Researcher: The target is barstar, the inhibitor of the ribonuclease barnase, from Actinomadura luteofluorescens, possibly just one domain: MTSLPPWLTLTSDPVRAAVDGHACRTRAAFFRAAARALGFPDYFGHNWDAFLDCLRDLDRPALTVAHADELLAEEDLRQLAILLEILAEWEVPTTFAAASERMPALRTRLAAALP

The starting binder is this nanobody: QVQLQESGGGLVQAGGSLTLSCAVSGLTRPPKSSGWFRQAPGKEREFVAAINSSGGTTYYTDSVKGRFTISRDNAKNTVFLQMNSLKPEDTAVYYCAARQYSLYGGTIREDDFYYWGQGTQVTVSS

In silico complex, binder last:
């Protein structure tokens, strides 16, 4: 039985999300939304190395994503894998929300992207 | 400030060998993946080889498989490219690249790497 890592929570309940997966189907859109949601400095370079560096410098960051089944869905699956690797590195508390009927798709994507 | 410094380039006869080195400094921890790209005159920069820091998983473009070997010394934060059986078509500027997260296979592209060296010339004469 594959279990979720302790830093990741899935829910079908309504959430107040800082990131909307529907608006963040591409990497570029995700970087813009995450920078606003997490308060990254103006010099944030909009790449994964910069994202990792900015995230590391935050005091106890947390991330909540609505429509998480759509997050990075227009990108190669490896982009989601990179995001999950970075979040796992710092054990960033993360909530992925999706409607009940979308949860199987979300779980399938996570199983393929998690190490 | 992050710096990648290549060395070991030069002129070599076809069939010969060269070892390229890339020293990485300025990162708070070693990069999780590193690679080599090359650019021949008038061509786009192309992927050559890459390596993950742990586990030693390696990736090669088809034209260099069996001839080139990528390796790294994590203690010295240095990446190597051993180039054997060199051909004139291997003539190019070779660039070291690095990033702070792992490779997951598939097509490896230059825009997947953030840190780059200045390049070192390799010229293979016939």
């Amino acid at each position: 039985m594959t279990s979720l890592p302790p830093w990741l929570t899935l829910t079908s309940d309504p959430v107040r999300a800082a990131v909307d997966g529907h608006a963040c189907r591409t990497r570029a859109a995700f970087f813009r939304a995450a920078a606003r949601a997490l308060g990254f400095p103006d010099y944030f370079g909009h790449n994964w190395d910069a994202f990792l560096d900015c995230l590391r410098d935050l005091d106890r960051p947390a991330l909540t994503v609505a429509h998480a089944d759509e997050l990075l869905a227009e990108e190669d699956l490896r982009q989601l894998a990179i995001l999950l690797e970075i979040l796992a590195e710092w054990e960033v508390p993360t909530t992925f929300a999706a409607a009940s009927e979308r949860m199987p798709a979300l779980r399938t994507r996570l199983a393929a992207a998690l190490p | 400030q992050v710096q990648l410094q290549e060395s070991g380039g030069g002129l070599v006869q076809a069939g010969g060998s060269l070892t390229l080195s890339c020293a990485v400094s300025g990162l708070t921890r070693p990069p999780k993946s590193s690679g080599w790209f090359r650019q021949a005159p008038g061509k786009e920069r192309e992927f050559v080889a890459a390596i993950n820091s742990s586990g030693g998983t390696t990736y090669y473009t088809d034209s260099v498989k069996g001839r080139f070997t990528i390796s790294r010394d994590n203690a010295k934060n240095t990446v190597f490219l051993q180039m054997n059986s060199l051909k004139p078509e291997d003539t190019a500027v070779y660039y070291c690249a690095a990033r702070q997260y792992s490779l997951y296979g598939g097509t490896i592209r230059e825009d997947d790497f953030y840190y780059w060296g200045q390049g070192t010339q390799v010229t293979v004469s016939s």

How does it sit?

Modeller: All structures and binding outcomes here come from computation, not measurement. Numbering is sequential along each chain rather than by an antibody scheme.

The nanobody meets a largely helical, acid-rich surface, mainly through CDR3. Its Gln100 hydrogen-bonds to barstar's Asp49 and Asp53 and rests against Leu52. Its Tyr101 lies against the target's Trp48, Asp49 and Ile82, and its Tyr104 against Arg78, Ala81 and Ile82. Binder Ser102 and Tyr104 both hydrogen-bond to target Glu85. From CDR1, Arg29 forms a salt bridge with barstar's Glu89, and Lys32 with Glu85 and Glu89. This design is the first baseline, meaning the best so far, against which each variant is compared.

Researcher: What happens with Ser102Trp, Tyr114Arg and Tyr115Phe together in the binder's CDR3?

Modeller: That variant underperforms badly in silico and cannot be placed reliably. Tryptophan removes the small hydroxyl side chain facing barstar's Glu85. The other swaps alter tyrosines lying against target Asp49, with Tyr114 also meeting Asn47. Crowding at 102 is plausible, but the three effects cannot be separated.

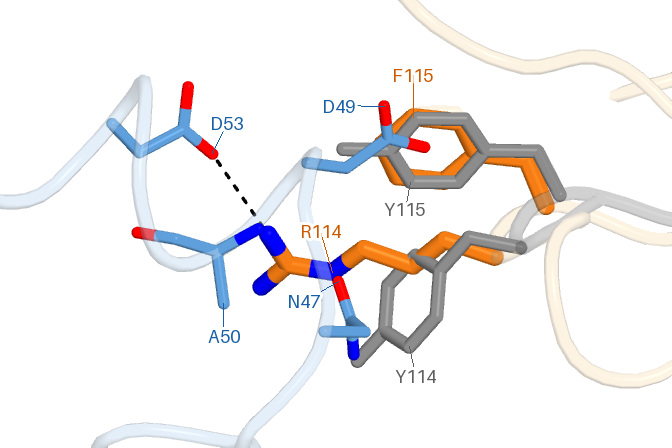
Tyr114Arg and Tyr115Phe near target Asn47, Asp49 and Asp53, with old side chains gray, new ones orange and target residues blue. Only one of the repeated predictions is pictured each time, with dashes for its possible hydrogen bonds; some don't hold up in repeat predictions, and the text doesn't count them.

Researcher: And Arg29Gly, Tyr101Asn and Gly106Tyr?

Modeller: The modelled interaction gets much weaker, with no trustworthy arrangement. Glycine cannot make Arg29's salt bridge to target Glu89, and asparagine offers no ring for barstar's Trp48 and Ile82. Tyrosine adds bulk where Gly106 only grazes target Arg78. Any of these could contribute.

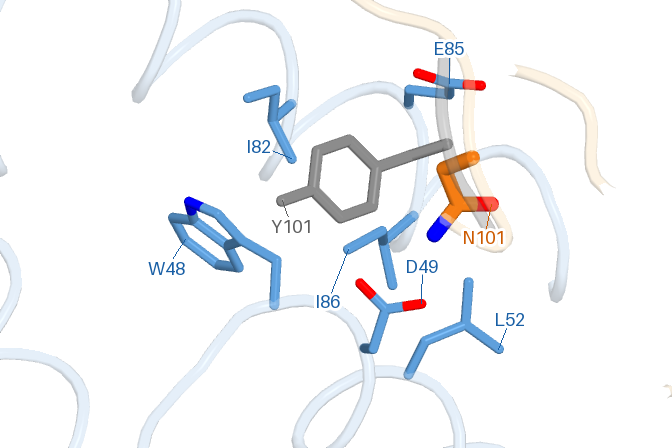
Tyr101Asn laid onto the baseline pose, near target Trp48, Asp49 and Ile82.

Researcher: What about Arg99Asn alone, in CDR3?

Modeller: It is predicted to diminish binding sharply, leaving the pose uncertain. Arg99 only brushes barstar's Asp49, so direct contacts don't explain this. It may support the loop's shape, or supply positive charge that suits an acidic surface.

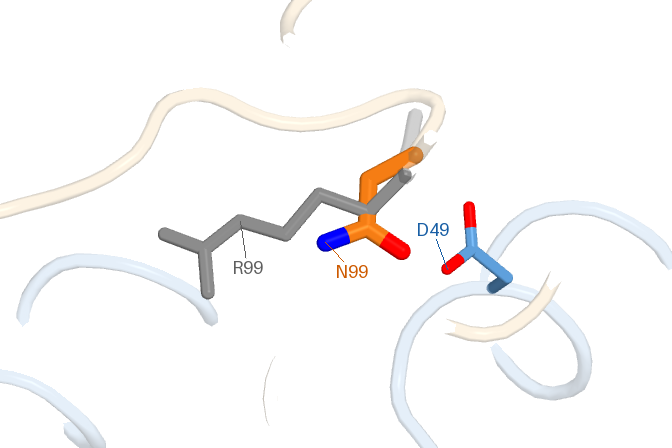
Arg99Asn beside target Asp49.

Researcher: How does the combination of Ser33Ala, Gln100Glu and Tyr114Ala fare?

Modeller: It is expected to reduce affinity greatly, and no dependable complex emerges. Ser33 in CDR1 has no steady target contact, while Tyr114 lies against barstar's Asn47 and Asp49. Glutamate at 100 would put a negative charge beside target Asp49 and Asp53. That makes it a suspect, though this variant cannot single it out.

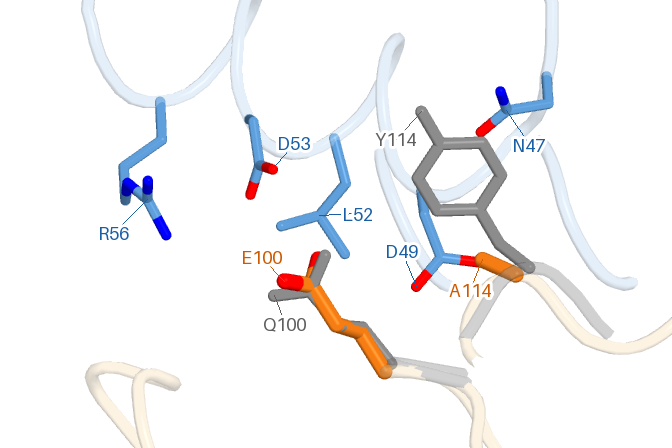
Gln100Glu and Tyr114Ala laid onto the baseline pose, near target Asn47, Asp49 and Asp53.

Researcher: What does Gly105Asp do in CDR3?

Modeller: It is predicted to weaken binding. The glycine's backbone hydrogen bond to barstar's Arg78 gives way to side-chain contact and a salt bridge with that residue. Binder Tyr104 gains a hydrogen bond to the backbone of target Ala81, but binder Arg109 comes near Arg78, positive against positive. That repulsion, or the loss of glycine's backbone freedom, may outweigh the new bonds.

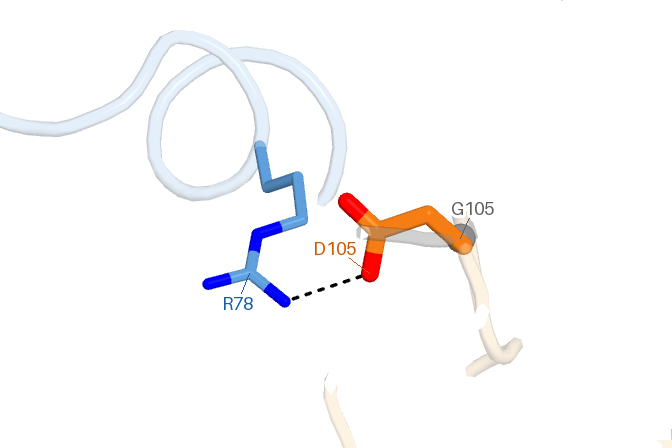
Gly105Asp beside target Arg78.

Researcher: And Tyr101Lys by itself?

Modeller: The modelled interaction gets far weaker, and the nanobody has no convincing placement. Tyr101 covers barstar's Trp48, Asp49 and Ile82. Lysine might seem suited to the aspartate, but its thin, charged side chain probably cannot replace a broad ring against the two hydrophobic residues.

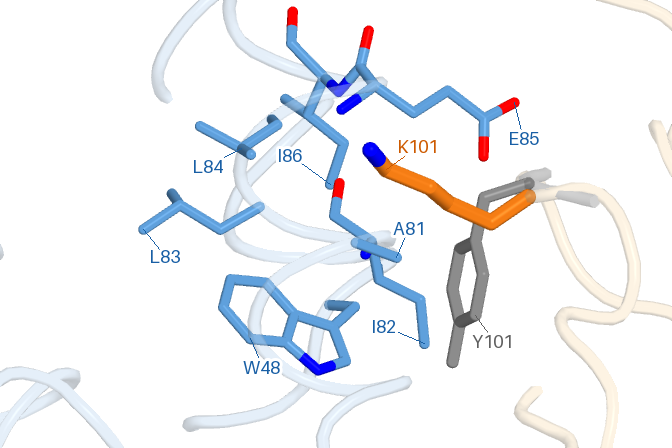
Tyr101Lys laid onto the baseline pose, near target Trp48, Ile82 and Glu85.

Researcher: Suppose the binder takes Thr28Tyr, Tyr104Thr and Tyr114Leu.

Modeller: This variant is predicted to diminish binding severely, and its position is unresolved. The swaps replace Thr28, which hydrogen-bonds from CDR1 to target Arg56, and the ring lying against target Asn47 and Asp49. Threonine at 104 keeps a hydroxyl, but is probably too short to cover barstar's Arg78, Ala81 and Ile82 while reaching Glu85.

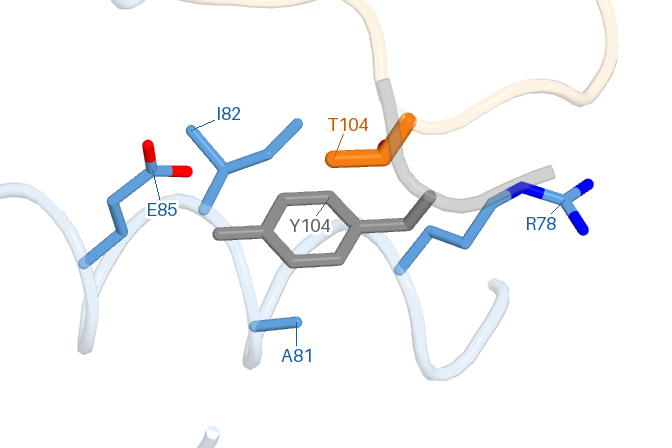
Tyr104Thr near target Arg78, Ala81, Ile82 and Glu85.

Researcher: And Tyr104Thr with Thr28Asn and Tyr115Trp?

Modeller: That also underperforms heavily in silico, without a reliable pose. Asparagine changes the partner of target Arg56, and tryptophan enlarges the ring against target Asp49. Losing Tyr104 is a plausible shared cause, but both variants also replace Thr28, so neither isolates it.

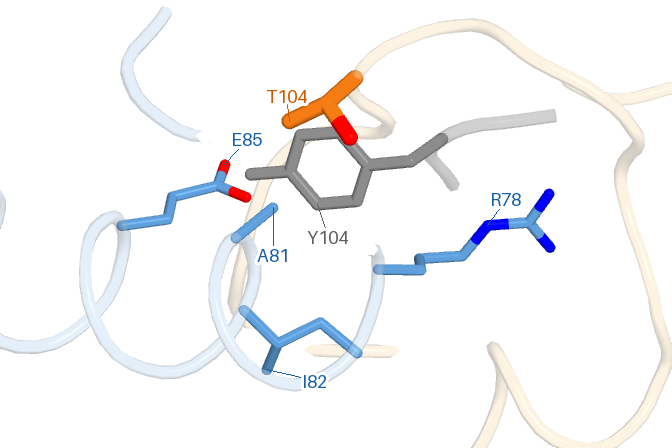
Tyr104Thr in this variant, with target Arg78, Ala81, Ile82 and Glu85.

Researcher: What about Tyr114Ala on its own?

Modeller: It outperforms the baseline in silico and is carried forward. Alanine keeps the contact with barstar's Asp49 and gives up the one with Asn47, while binder Asp112 gains a salt bridge to target Arg27. Removing the ring may let this end of CDR3 settle more comfortably. The earlier loss with Ser33Ala and Gln100Glu therefore probably lies with those partners.

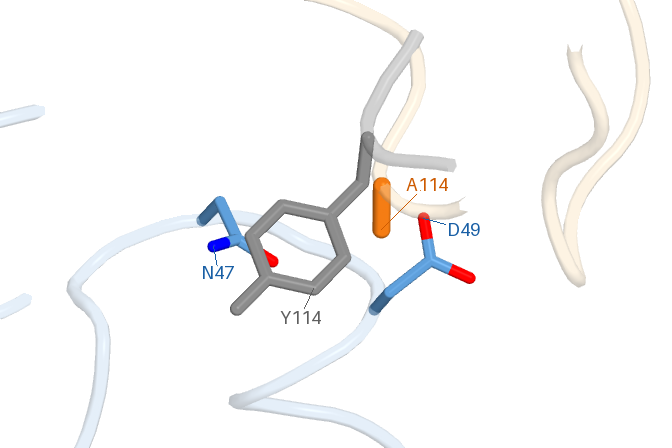
Tyr114Ala beside target Asn47 and Asp49.

Researcher: On that baseline, how does Gly105Leu do?

Modeller: It is expected to reduce affinity substantially. The backbone hydrogen bond from 105 to barstar's Arg78 disappears, and leucine only skims that residue. Binder Thr107 makes a backbone bond to Arg78 instead, and binder Asp112 loses its salt bridge to target Arg27. As with aspartate, adding a side chain seems to disturb the loop.

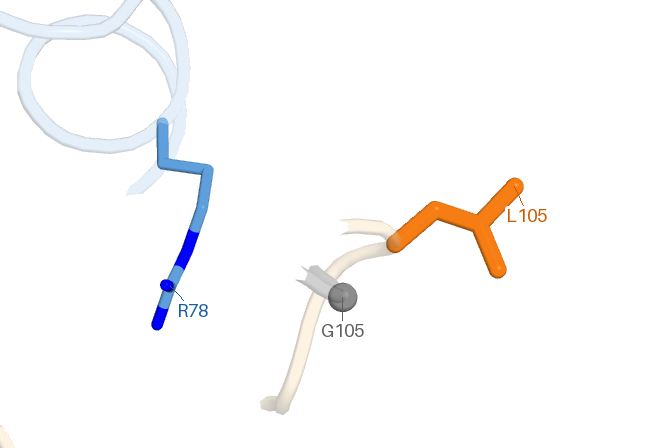
Gly105Leu beside target Arg78.

Researcher: What comes of Lys32Arg, Ser33Ala and Ser34Met in CDR1?

Modeller: Together they are predicted to boost binding, and all three join the baseline. Arginine keeps lysine's salt bridges to barstar's Glu85 and Glu89, while positions 33 and 34 have no steady target contact before or after. The contacts therefore don't explain the gain. Arginine's broader charged group or better internal support could help, but no single swap can take the credit.

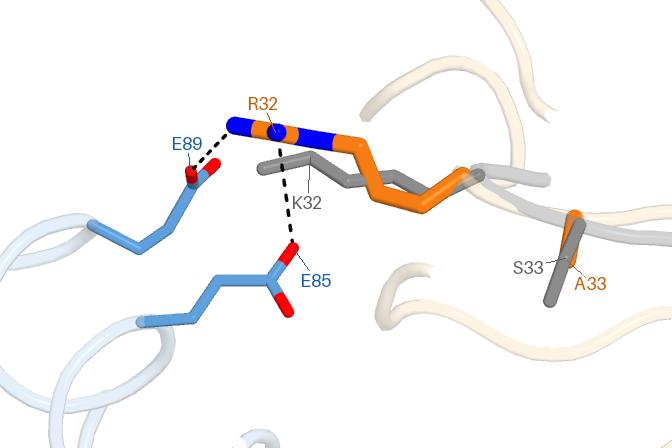
Lys32Arg and Ser33Ala, with target Glu85 and Glu89.

Researcher: And Arg29Gln, Tyr101Arg and Ala114Gly?

Modeller: The modelled interaction gets dramatically weaker, with no credible pose. Glutamine lacks the charge for target Glu89, and glycine removes the methyl group next to target Asp49. Arginine at 101 puts a charge against barstar's Trp48 and Ile82, echoing the lysine variant, though here the blame cannot be assigned.

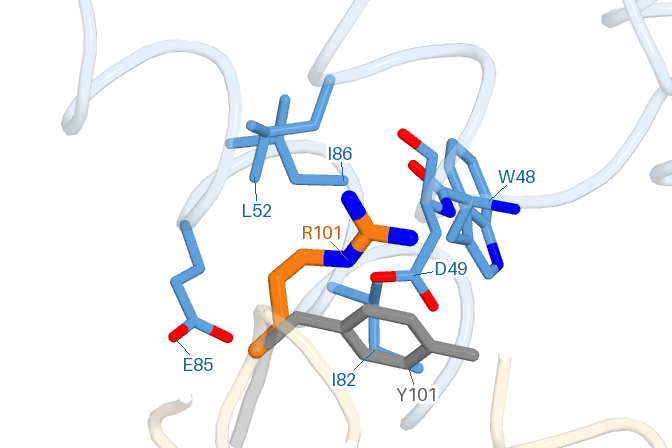
Tyr101Arg laid onto the baseline pose, near target Trp48, Asp49 and Ile82.

Researcher: How about Gly105Tyr?

Modeller: It underperforms in silico. In this baseline Gly105 has only a glancing contact with barstar's Arg78, and the tyrosine variant makes a backbone hydrogen bond there, so the contacts don't account for the decline. With acidic, aliphatic and aromatic replacements all falling behind, the likeliest reading is that the loop prefers a backbone shape that glycine adopts easily.

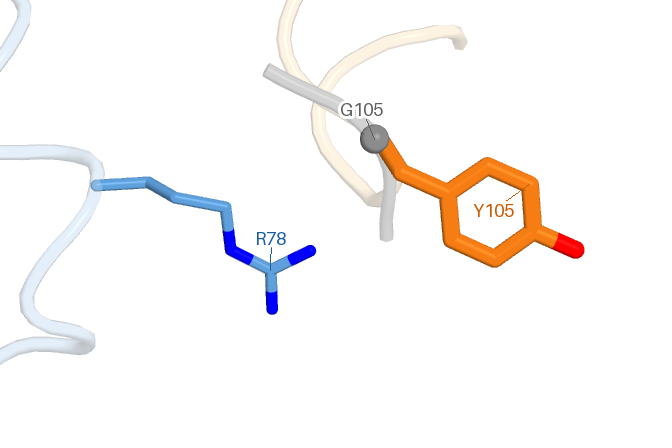
Gly105Tyr beside target Arg78.

Researcher: What does Arg29Met do alone?

Modeller: It is predicted to weaken binding. Arginine both lies against barstar's Glu89 and forms a salt bridge with it. Methionine keeps the surface contact but cannot pair with the acid, which suggests that the charge matters beyond having a long side chain.

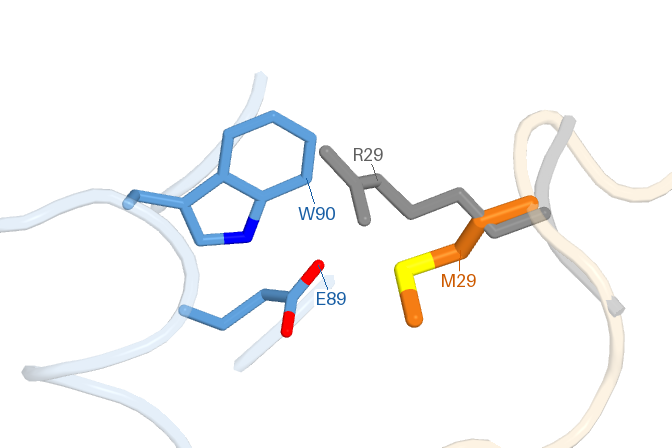
Arg29Met near target Glu89 and Trp90.

Researcher: And Thr28Tyr, Gln100Lys and Asp112Glu together?

Modeller: A steep fall in affinity is expected, and the complex is poorly defined. Thr28 now only brushes target Arg56, and glutamate lengthens the acid paired with target Arg27. Lysine at 100 complements barstar's Asp49 and Asp53 in charge, yet may not reproduce glutamine's hydrogen-bond geometry. Their separate effects remain unknown.

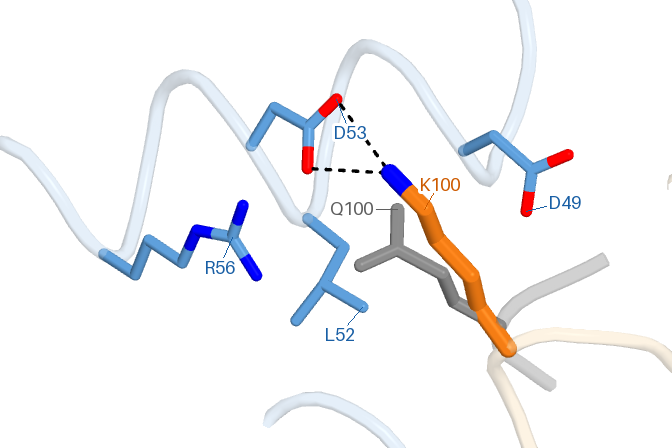
Gln100Lys near target Asp49, Leu52, Asp53 and Arg56.

Researcher: What about Gln100Glu with nothing else changed?

Modeller: It is predicted to diminish binding drastically, again leaving no dependable placement. Glutamine's amide can donate hydrogen bonds to barstar's Asp49 and Asp53. Glutamate has nearly the same shape, but its charged side chain cannot donate and probably repels both. This swap alone could account for the loss in the earlier variant containing it.

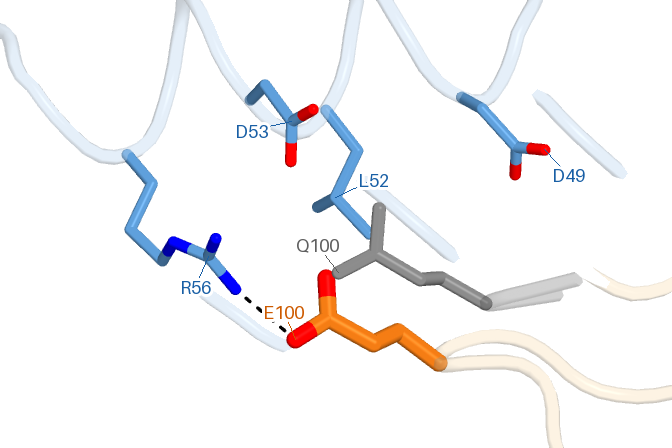
Gln100Glu near target Asp49, Leu52, Asp53 and Arg56.

Researcher: How does Gly55Asp in CDR2 fare?

Modeller: It is predicted to strengthen binding and enters the baseline. Neither glycine nor aspartate makes steady contact with barstar, so the interface offers no explanation. An indirect effect on the CDR2 turn is possible, but that is speculation.

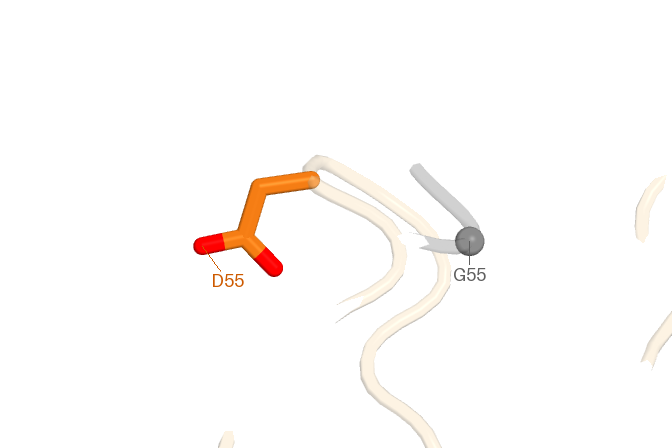
Gly55Asp, with the previous binder laid onto the new pose and no target residue close enough to draw.

Researcher: And Arg29Pro?

Modeller: The modelled interaction gets much weaker. Proline nestles against barstar's Leu52, Glu89 and Trp90, and binder Thr28 gains a backbone hydrogen bond to target Arg56. However, the salt bridge to Glu89 goes, and binder Gln100 loses hydrogen bonds to target Asp49 and Asp53, along with its close fit against Asp49. Like methionine, proline removes the charge, and the disturbance reaching CDR3 may explain its larger penalty.

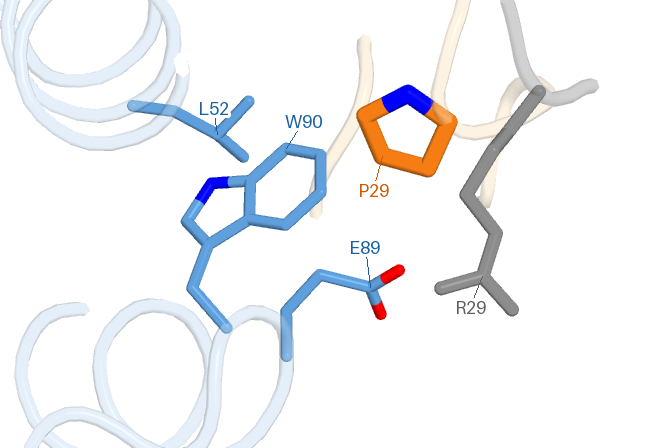
Arg29Pro near target Leu52, Glu89 and Trp90.

Researcher: Which design comes out best overall?

Modeller: The one carrying Lys32Arg, Ser33Ala, Ser34Met, Gly55Asp and Tyr114Ala. It far outperforms the start in silico, and its interface is predicted with confidence. Its sequence is: QVQLQESGGGLVQAGGSLTLSCAVSGLTRPPRAMGWFRQAPGKEREFVAAINSSDGTTYYTDSVKGRFTISRDNAKNTVFLQMNSLKPEDTAVYYCAARQYSLYGGTIREDDFAYWGQGTQVTVSS

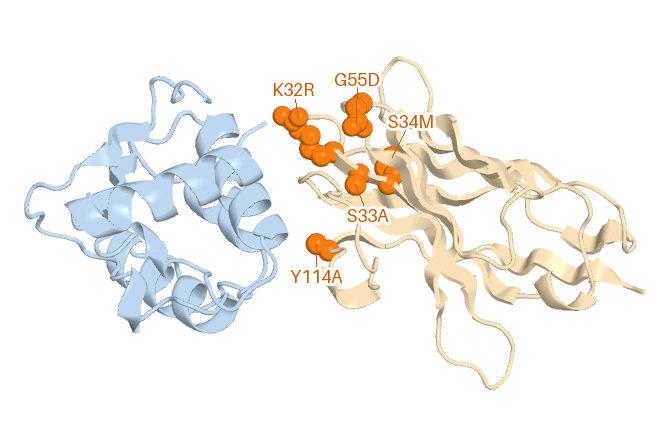
The whole final complex, with barstar pale blue, the nanobody pale orange and side chains that differ from the start as orange spheres.

Researcher: So what does this target want from a binder?

Modeller: The predictions favor a CDR3 core with glutamine at 100, donating hydrogen bonds to barstar's Asp49 and Asp53, and tyrosine at 101, covering its Trp48 and Ile82. The best design also keeps Ser102 and Tyr104 bonded to target Glu85, with the Tyr104 ring against target Arg78, Ala81 and Ile82, and Tyr115 bonded to target Asp53. Those three binder positions change only in combinations, so their individual importance is less certain.

Around that core, the predictions favor arginine at 99, glycine at 105 and a small alanine over tyrosine at 114. In CDR1 they favor positive side chains facing target Glu89: Arg29, plus Arg32 as part of a set with Ala33 and Met34. Asp55 is favored too, without any steady target contact.

They argue against an acid at 100, a charged replacement for the ring at 101, a side chain at 105, and neutral substitutes for the arginines at 29 and 99. An added salt bridge or hydrophobic contact is not favored when it comes at the expense of the existing CDR3 fit.